A nanobody against an ApaG domain

The surface this nanobody covers is a stretch of beta strands and neighbouring loops on an ApaG domain-containing protein, where small polar side chains lie among hydrophobic and charged ones.

The target sequence: MVTKVTKGIKISVETKFEGSIYREHQLFQAFSYTITIENLSKDTIQLLNRFWEIRDALKLPEYVEGEGVIGKKPVIPPQQKHSYSSGCLLSSPIGSMNGYYEMLNFSTGKTFKVSIPNFKLSAPFILN

The starting nanobody: EVQLVESGGGLVQAGGSLRLSCVASGITDESIFMAWYRQPPGNERDWVATILGDNTDYADSVKGRFTVSRDNAKNTLYLQMNSLEPEDTATYYCWDFSRKIWGQGTLVTVSS

Predicted structure:
């Protein structure tokens, strides 16, 4: 588990190897991650957008952006938290992800970035 | 015990649309890693689409025509099939990678 705090917003990441999948004769490695977003600030915030950099050991970095998380733009009051799970497919058994969320602060009316700490994705069969 | 039940199959004319459902019953833990497969008559089971969290992926033969989605509140996986062709005729199965279980399948027949 990796953790980072940006402007009073704590991001924690846990990962899991979900297994291998063949699709159209190519092998992929599937990983899930659970993100916990805890609001340690005094202001209510809302997650608006996500931005990811995905590093696969066999490929150039990929960049992903989208609105919300799992179809939601959660509103997180002070001292509350929101958790969700998502995942990615890699063509290699090792890689990493990092990124940021774009958040709205309800007190200021302004958006700000919250960093997602870099986390590694590795299949257990390579760590033996 | 968790079971997967597909529904929504049937007879449809070429160019038509169907929406398949796969409902998980029993334990209600969210399954974030699921897929649709299909078995054409007399052939092996082929991969159609995968959903992993927010990420979706499709076999080339269905890209642009099929859309996989999920309603977590209903524990239901969907496959929206548009612009159906006779080659899409198959029994369609959902698969849960985490629990390693299949549904019983729902038959789709596309007539010319």
């Amino acid at each position: 588990m990796v953790t980072k705090v940006t402007k009073g917003i704590k991001i924690s990441v846990e990962t899991k190897f979900e297994g291998s999948i063949y699709r159209e004769h190519q092998l992929f490695q599937a990983f899930s991650y659970t993100i916990t977003i805890e609001n340690l600030s005094k202001d209510t915030i809302q997650l608006l957008n996500r931005f990811w950099e995905i590093r696969d050991a066999l490929k150039l970095p990929e960049y992903v952006e989208g609105e919300g998380v799992i179809g939601k733009k959660p509103v997180i009051p002070p001292q509350q938290k929101h958790s969700y799970s998502s995942g990615c497919l890699l063509s290699s058994p090792i890689g990493s992800m990092n990124g940021y969320y774009e958040m709205l602060n309800f007190s200021t009316g302004k958006t700000f970035k919250v960093s997602i700490p870099n986390f590694k994705l590795s299949a257990p069969f390579i760590l033996n | 015990e968790v079971q997967l039940v597909e529904s929504g199959g049937g007879l449809v004319q070429a160019g038509g649309s169907l929406r398949l459902s796969c409902v998980a019953s029993g334990i209600t833990d969210e399954s974030i890693f699921m897929a649709w497969y299909r078995q054409p008559p007399g052939n092996e089971r082929d991969w159609v689409a995968t959903i992993l969290g927010d990420n979706t992926d499709y076999a080339d033969s269905v890209k642009g025509r099929f859309t996989v989605s999920r309603d977590n509140a209903k524990n239901t996986l969907y496959l929206q099939m548009n612009s159906l062709e006779p080659e899409d005729t198959a029994t369609y199965y959902c698969w849960d990678f985490s629990r390693k279980i299949w549904g019983q399948g729902t038959l789709v027949t596309v007539s010319s």

Every structure and binding outcome here is computed, and none is measured. Numbering runs sequentially along each chain, not by an antibody scheme. Mutations are always in the binder, and each candidate is compared with its parent, the best design so far.

We begin in CDR2 with p.Leu52Glu/p.Asn55Gln. Leu52 rests on target Gly87, Cys88 and Leu89, while Asn55 hydrogen-bonds to the Gly87 backbone. Swapping in this pair is predicted to leave a far weaker binder. No reliable pose emerges, perhaps because a charge suits this nonpolar patch poorly.

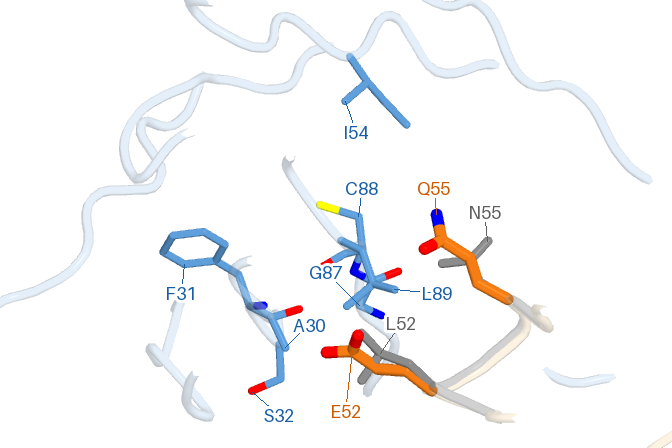
The p.Leu52Glu/p.Asn55Gln candidate is overlaid on the parent's pose near target Gly87, Cys88 and Leu89, with old side chains gray, new ones orange and target residues blue. Throughout, dashed lines are the polar contacts of just the one model drawn; the description keeps to bonds found in a majority of the models.

Next is p.Gly53Asp/p.Asp54Ala. Gly53 grazes target Ile70 and Ser85 to Gly87; Asp54 lies against Arg50 and Ile70, hydrogen-bonding to the Ile70 backbone and, through its own backbone, to Ser86. Carrying these, the binder is expected to attach less firmly. Its placement is uncertain, and moving the acid along the loop may sacrifice a polar anchor.

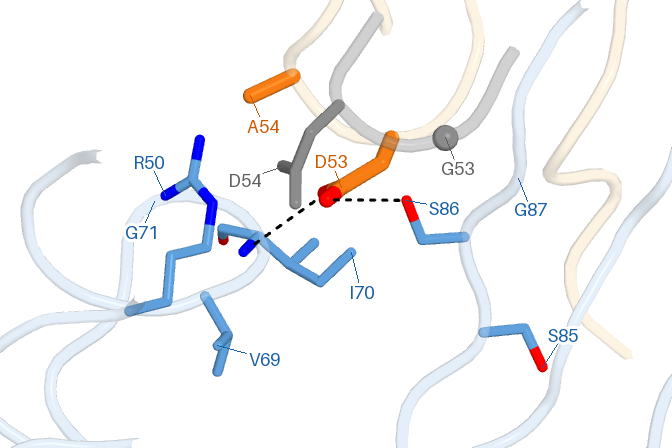
Here p.Gly53Asp/p.Asp54Ala appears with target Arg50, Ile70 and Ser86.

In p.Thr50Gly/p.Asp54Asn, the same aspartate changes along with Thr50, which brushes target Ile21. Against the target, this entry is a predicted regression from the parent. It finds no convincing pose. Asparagine keeps the shape without the charge, which may matter near target Arg50, though glycine could also loosen the binder's strand.

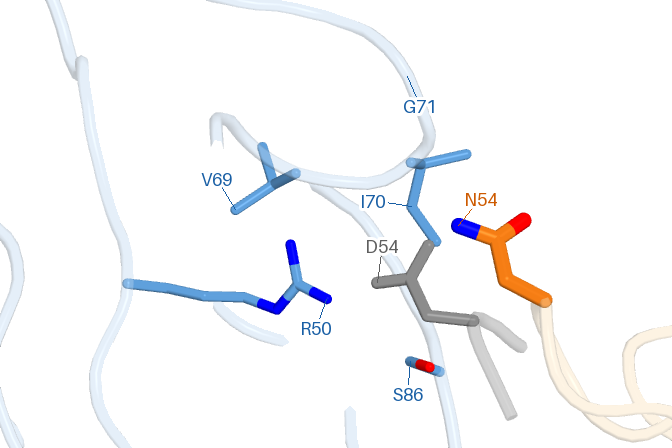
The p.Asp54Asn site is shown beside target Arg50, Ile70 and Ser86.

Then p.Leu52Phe/p.Asn55Arg revisits the residues covering target Gly87 to Leu89. The pair weakens predicted binding. With no dependable pose, crowding by either larger side chain is only a guess.

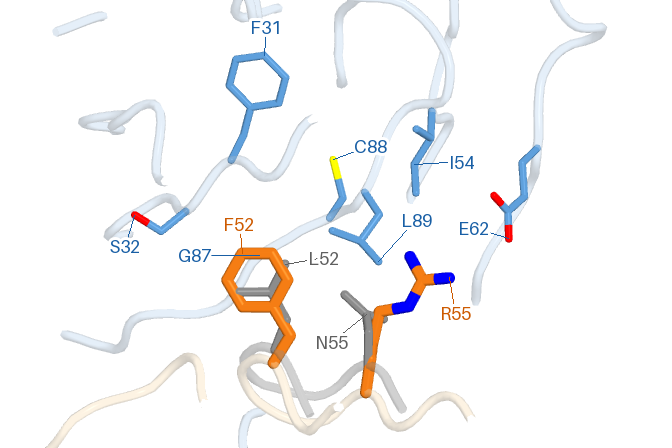
This view places p.Leu52Phe/p.Asn55Arg near target Phe31, Gly87 and Leu89.

Now take p.Asn55Arg/p.Phe97Tyr, changing the partner of the target's Gly87 backbone and a CDR3 ring lying on its Ile21. Swapping these in should, by prediction, leave about as good a binder. Arg55 merely skims Gly87 and Leu89, and Tyr97 still covers Ile21. Binder Asp54 trades its Ile70 hydrogen bond for a salt bridge to Arg50. Since arginine is tolerated here, Phe52 looks the likelier problem in the previous candidate.

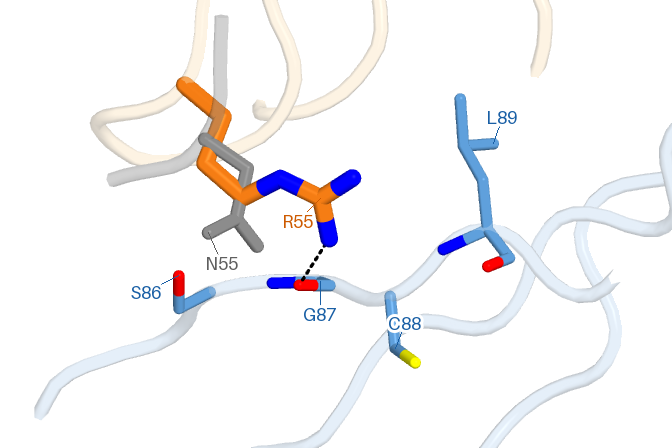
Shown is p.Asn55Arg alongside target Ser86 through Leu89.

In p.Phe33Tyr/p.Asp54Asn, the CDR1 ring on target Glu18 and Ala30 changes together with the aspartate beside Arg50 and Ile70. So modified, the binder is predicted to attach less firmly. No pose is trustworthy, and suspicion falls on Asn54, shared with an earlier setback.

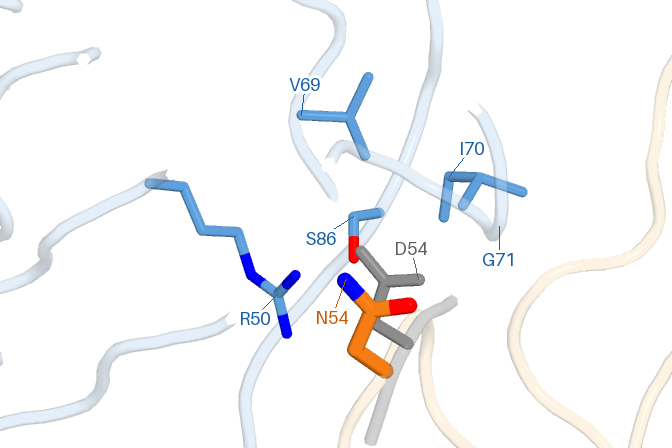
Target Arg50, Ile70 and Ser86 surround p.Asp54Asn.

With p.Ile32Val/p.Phe33Tyr, that ring changes alongside Ile32, which sits on target Ser32, Ser85 and Ser86. The computed verdict is essentially no change from the parent. Both new residues keep the old contacts, and binder Asp54 gains a salt bridge to Arg50. Tyrosine fits here, reinforcing the suspicion about Asn54.

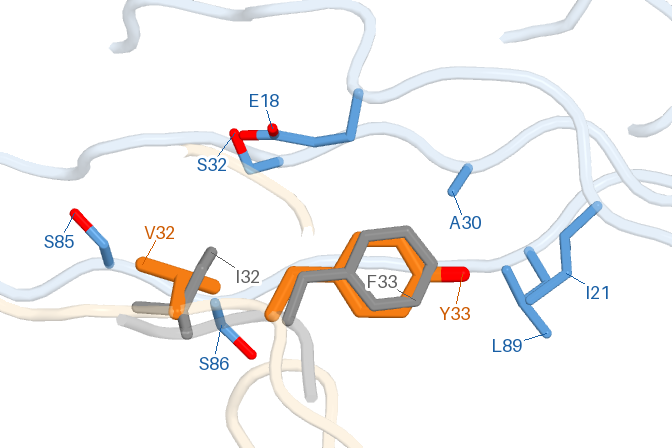
We see p.Ile32Val/p.Phe33Tyr with target Glu18, Ala30, Ser32 and Ser85.

Next, p.Ile32Asn/p.Asp57Tyr replaces the isoleucine on those serines and an aspartate salt-bridged to target Arg23. The combination strengthens predicted binding and becomes the parent. Tyr57 lies on target Cys88 and Leu89 and hydrogen-bonds to the Leu89 backbone. Asn32 makes only glancing contact, while binder Phe33 leaves Glu18 and Ala30 for the serines, and Ser98 loses its hydrogen bond to Glu18. Either the added packing or the rearranged CDR1 could be responsible.

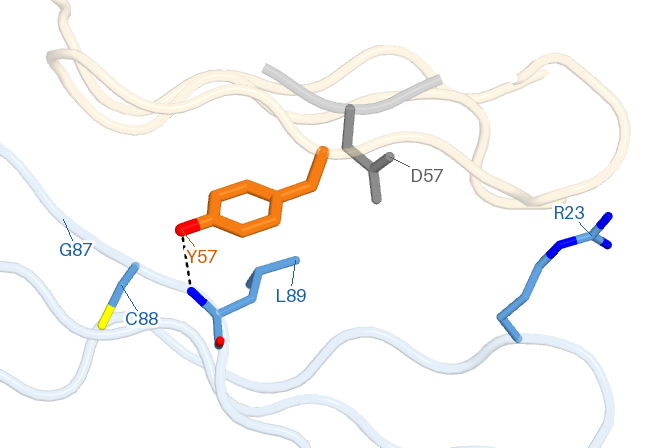
Here p.Asp57Tyr is drawn with target Arg23, Cys88 and Leu89.

In CDR3, p.Ser98Asn/p.Lys100Tyr alters a serine just reaching target Glu18 and a lysine hydrogen-bonded to the Glu18 backbone. Making both swaps leaves a far weaker binder in the prediction. No credible pose remains; losing a positive, hydrogen-bonding side chain near an acid is one possible reason.

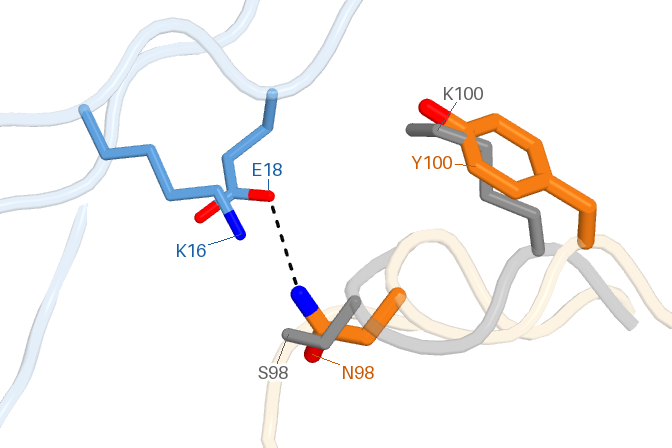
Target Lys16 and Glu18 accompany p.Ser98Asn/p.Lys100Tyr.

Consider p.Asp29Lys/p.Gly53Val. Asp29 has no consistent target contact, and Gly53 only skims Ile70 and Ser85 to Gly87. Carrying both, the binder is modelled to attach far more firmly, and this becomes the parent. The pose shifts: Val53 settles on target Ser85 and Ser86, binder Phe33 returns from the serines to Glu18, and Asn32 hydrogen-bonds to Glu18. Valine plausibly fills space that glycine left empty. Lys29 also lacks a consistent contact, but its charge may contribute.

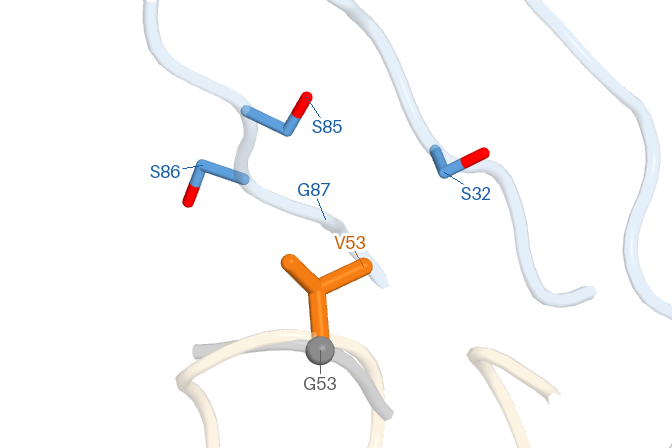
The earlier binder is overlaid on the candidate's pose to show p.Gly53Val near target Ser85 and Ser86.

Now comes p.Leu52Trp/p.Asp54Gln. Leu52 at this stage spans target Glu18, Ala30 and Gly87 to Leu89; Asp54 touches Ile70 and hydrogen-bonds to Ser86. This entry is a large predicted regression. It has no reliable pose, and tryptophan may be too bulky for so surrounded a position.

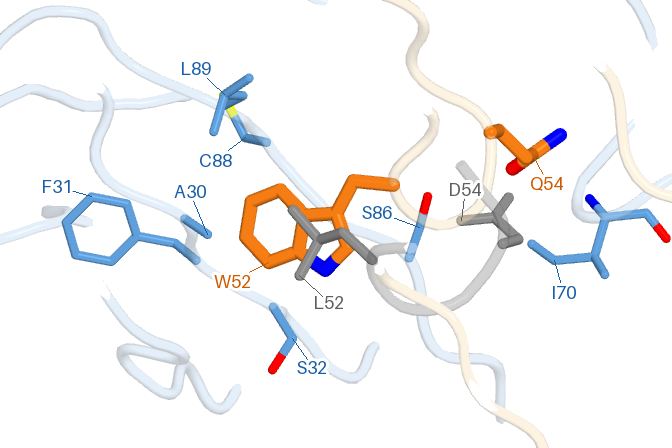
This close-up shows p.Leu52Trp/p.Asp54Gln among target Ala30, Ile70, Ser86 and Leu89.

In p.Tyr57Asp/p.Ala59Lys, the outgoing tyrosine rests on target Arg23 and Leu89, and the alanine grazes Glu24. Together they strengthen predicted binding, giving a new parent. The restored Asp57 regains its salt bridge to Arg23. Lys59 hardly reaches Glu24, though opposite charges can attract at a distance. Charge pairing may be the reason, and tyrosine is evidently dispensable in this setting.

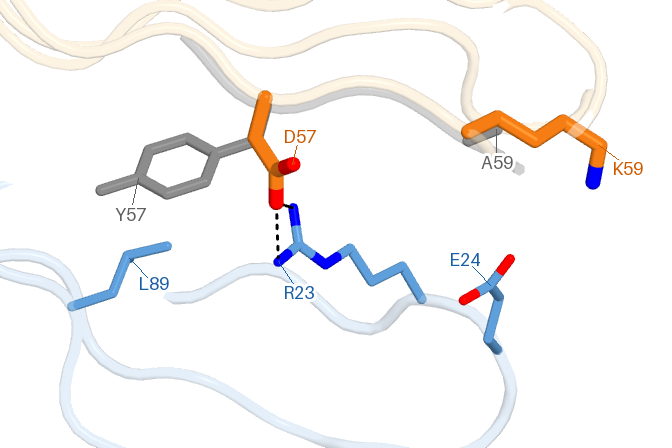
Target Arg23, Glu24 and Leu89 frame p.Tyr57Asp/p.Ala59Lys.

Next, p.Val53Leu/p.Asp54Tyr changes the valine on target Ser85 and Ser86 and the aspartate on Ile70 and Ser86. Swapping them in is expected to leave a much weaker binder. Leu53 keeps both serines, but Tyr54 retains only Ile70, so the lost Ser86 hydrogen bond is a plausible cost.

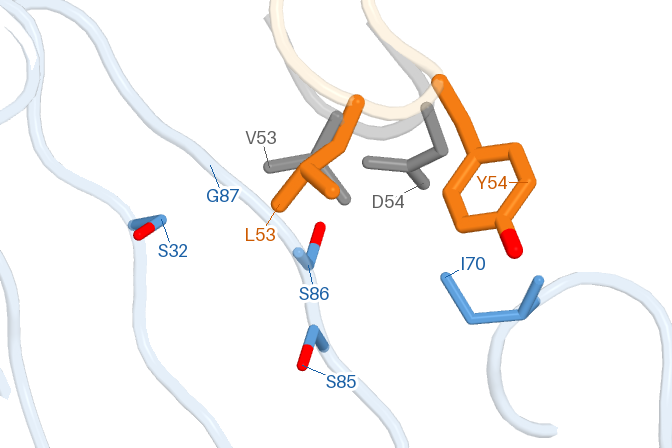
Here p.Val53Leu/p.Asp54Tyr sits by target Ile70, Ser85 and Ser86.

With p.Leu52Tyr/p.Asp54Asn, we again change the leucine between target Ala30 and Leu89 and the aspartate bonded to Ser86. Carrying these, the binder is predicted to attach much less firmly. The pose is unresolved, as with every earlier candidate bearing a ring at 52 or asparagine at 54, so either could be at fault.

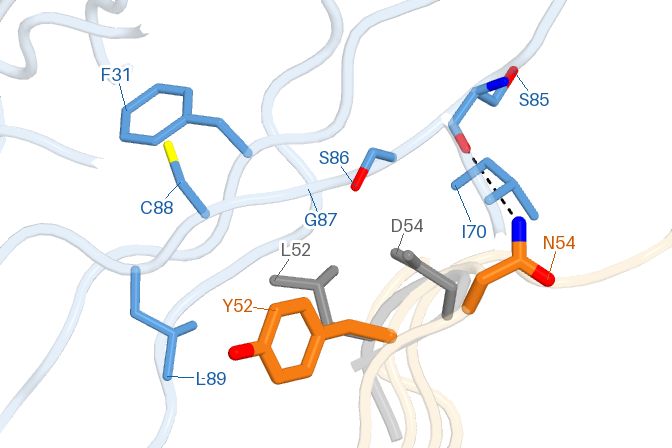
The view covers p.Leu52Tyr/p.Asp54Asn and target Ile70, Ser86 and Leu89.

Then comes p.Phe33Tyr/p.Val53Met. Phe33 now covers target Glu18, Gly19, Ile21 and Ala30, and Val53 covers Ser85 and Ser86. The computed result is a steep regression from the parent. No dependable pose appears. Methionine may be too long, although tyrosine's earlier acceptance predates the shift in pose.

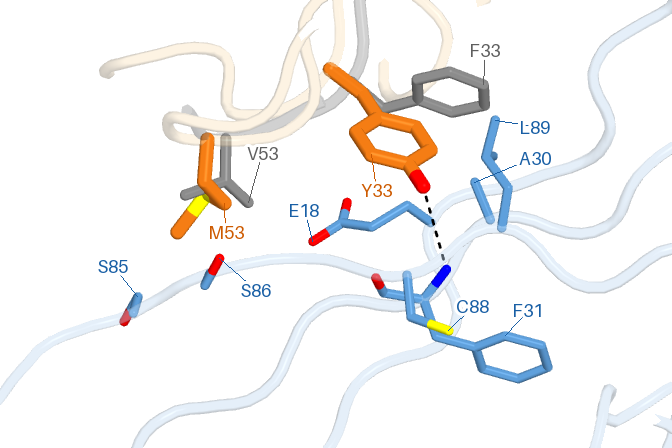
We see p.Phe33Tyr/p.Val53Met near target Glu18, Ala30, Ser85 and Ser86.

In p.Val53Tyr/p.Asp54Tyr, both residues resting on target Ser86 become aromatic. This greatly weakens predicted binding. Tyr53 covers the serines and hydrogen-bonds to target Glu18, while binder Asn32 loses its hold on Glu18 and Tyr54 makes no bond to Ser86. The new contacts seem a poor exchange for the old.

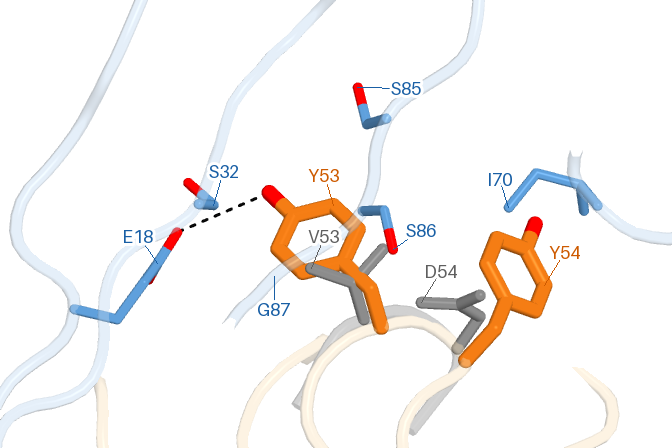
Target Glu18, Ile70, Ser85 and Ser86 are drawn around p.Val53Tyr/p.Asp54Tyr.

Take p.Val53His/p.Asn55Leu, replacing the valine on the target's serines and the asparagine bonded to its Gly87 backbone. Swapping in these two is predicted to leave a far weaker binder. His53 keeps the serines, and Leu55 lies along Gly87 to Leu89 without the hydrogen bond. Binder Asn32 again loses Glu18, and Leu52 loses Cys88, suggesting that the new side chains disturb their neighbours.

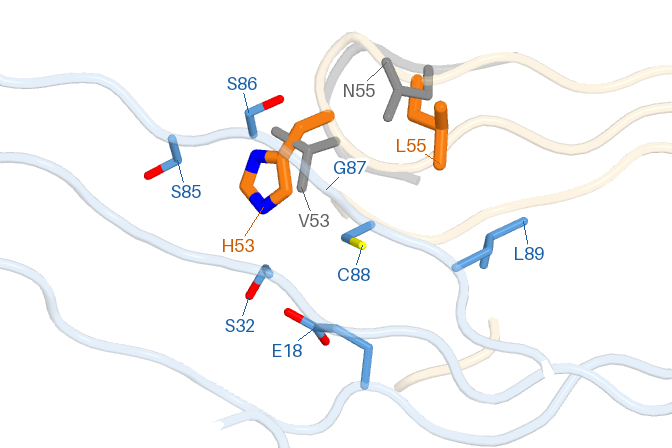
Here p.Val53His/p.Asn55Leu appears with target Glu18 and Ser85 through Leu89.

The best design overall is therefore the parent made by p.Tyr57Asp/p.Ala59Lys. It differs from the start by p.Asp29Lys/p.Ile32Asn/p.Gly53Val/p.Ala59Lys and is predicted to bind far better, with a confidently modelled interface.

Its sequence: EVQLVESGGGLVQAGGSLRLSCVASGITKESNFMAWYRQPPGNERDWVATILVDNTDYKDSVKGRFTVSRDNAKNTLYLQMNSLEPEDTATYYCWDFSRKIWGQGTLVTVSS

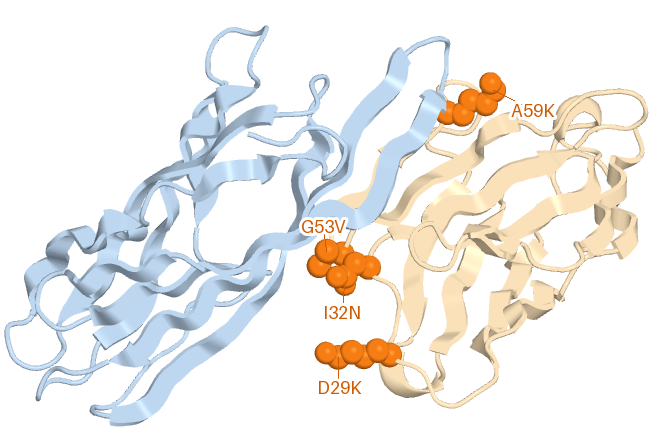
The whole complex shows the target in pale blue, the binder in pale orange, and side chains that differ from the start as orange spheres.

What does this target want? The predictions favor a compact CDR2: leucine at 52 over target Ala30 and Gly87 to Leu89, valine at 53 on Ser85 and Ser86, and aspartate at 54 against Ile70, hydrogen-bonded to Ser86. Asparagine at 55 bonds to the Gly87 backbone, though arginine was tolerated early on.

Around that core, they favor binder Asn32 bonded to target Glu18, the aromatic binder residues Phe33, Trp47 and Phe97 around target Ile21, and binder Asp57 paired with target Arg23. Lysines at 29 and 59 accompany gains without clear direct contacts, while binder Asp60 remains near the like-charged target Glu24.

They disfavor rings or an acid at 52, anything larger than valine at 53, replacing Asp54, and changing Ser98 and Lys100 together. Since mutations always come in pairs, these preferences are inferred from combinations rather than established residue by residue.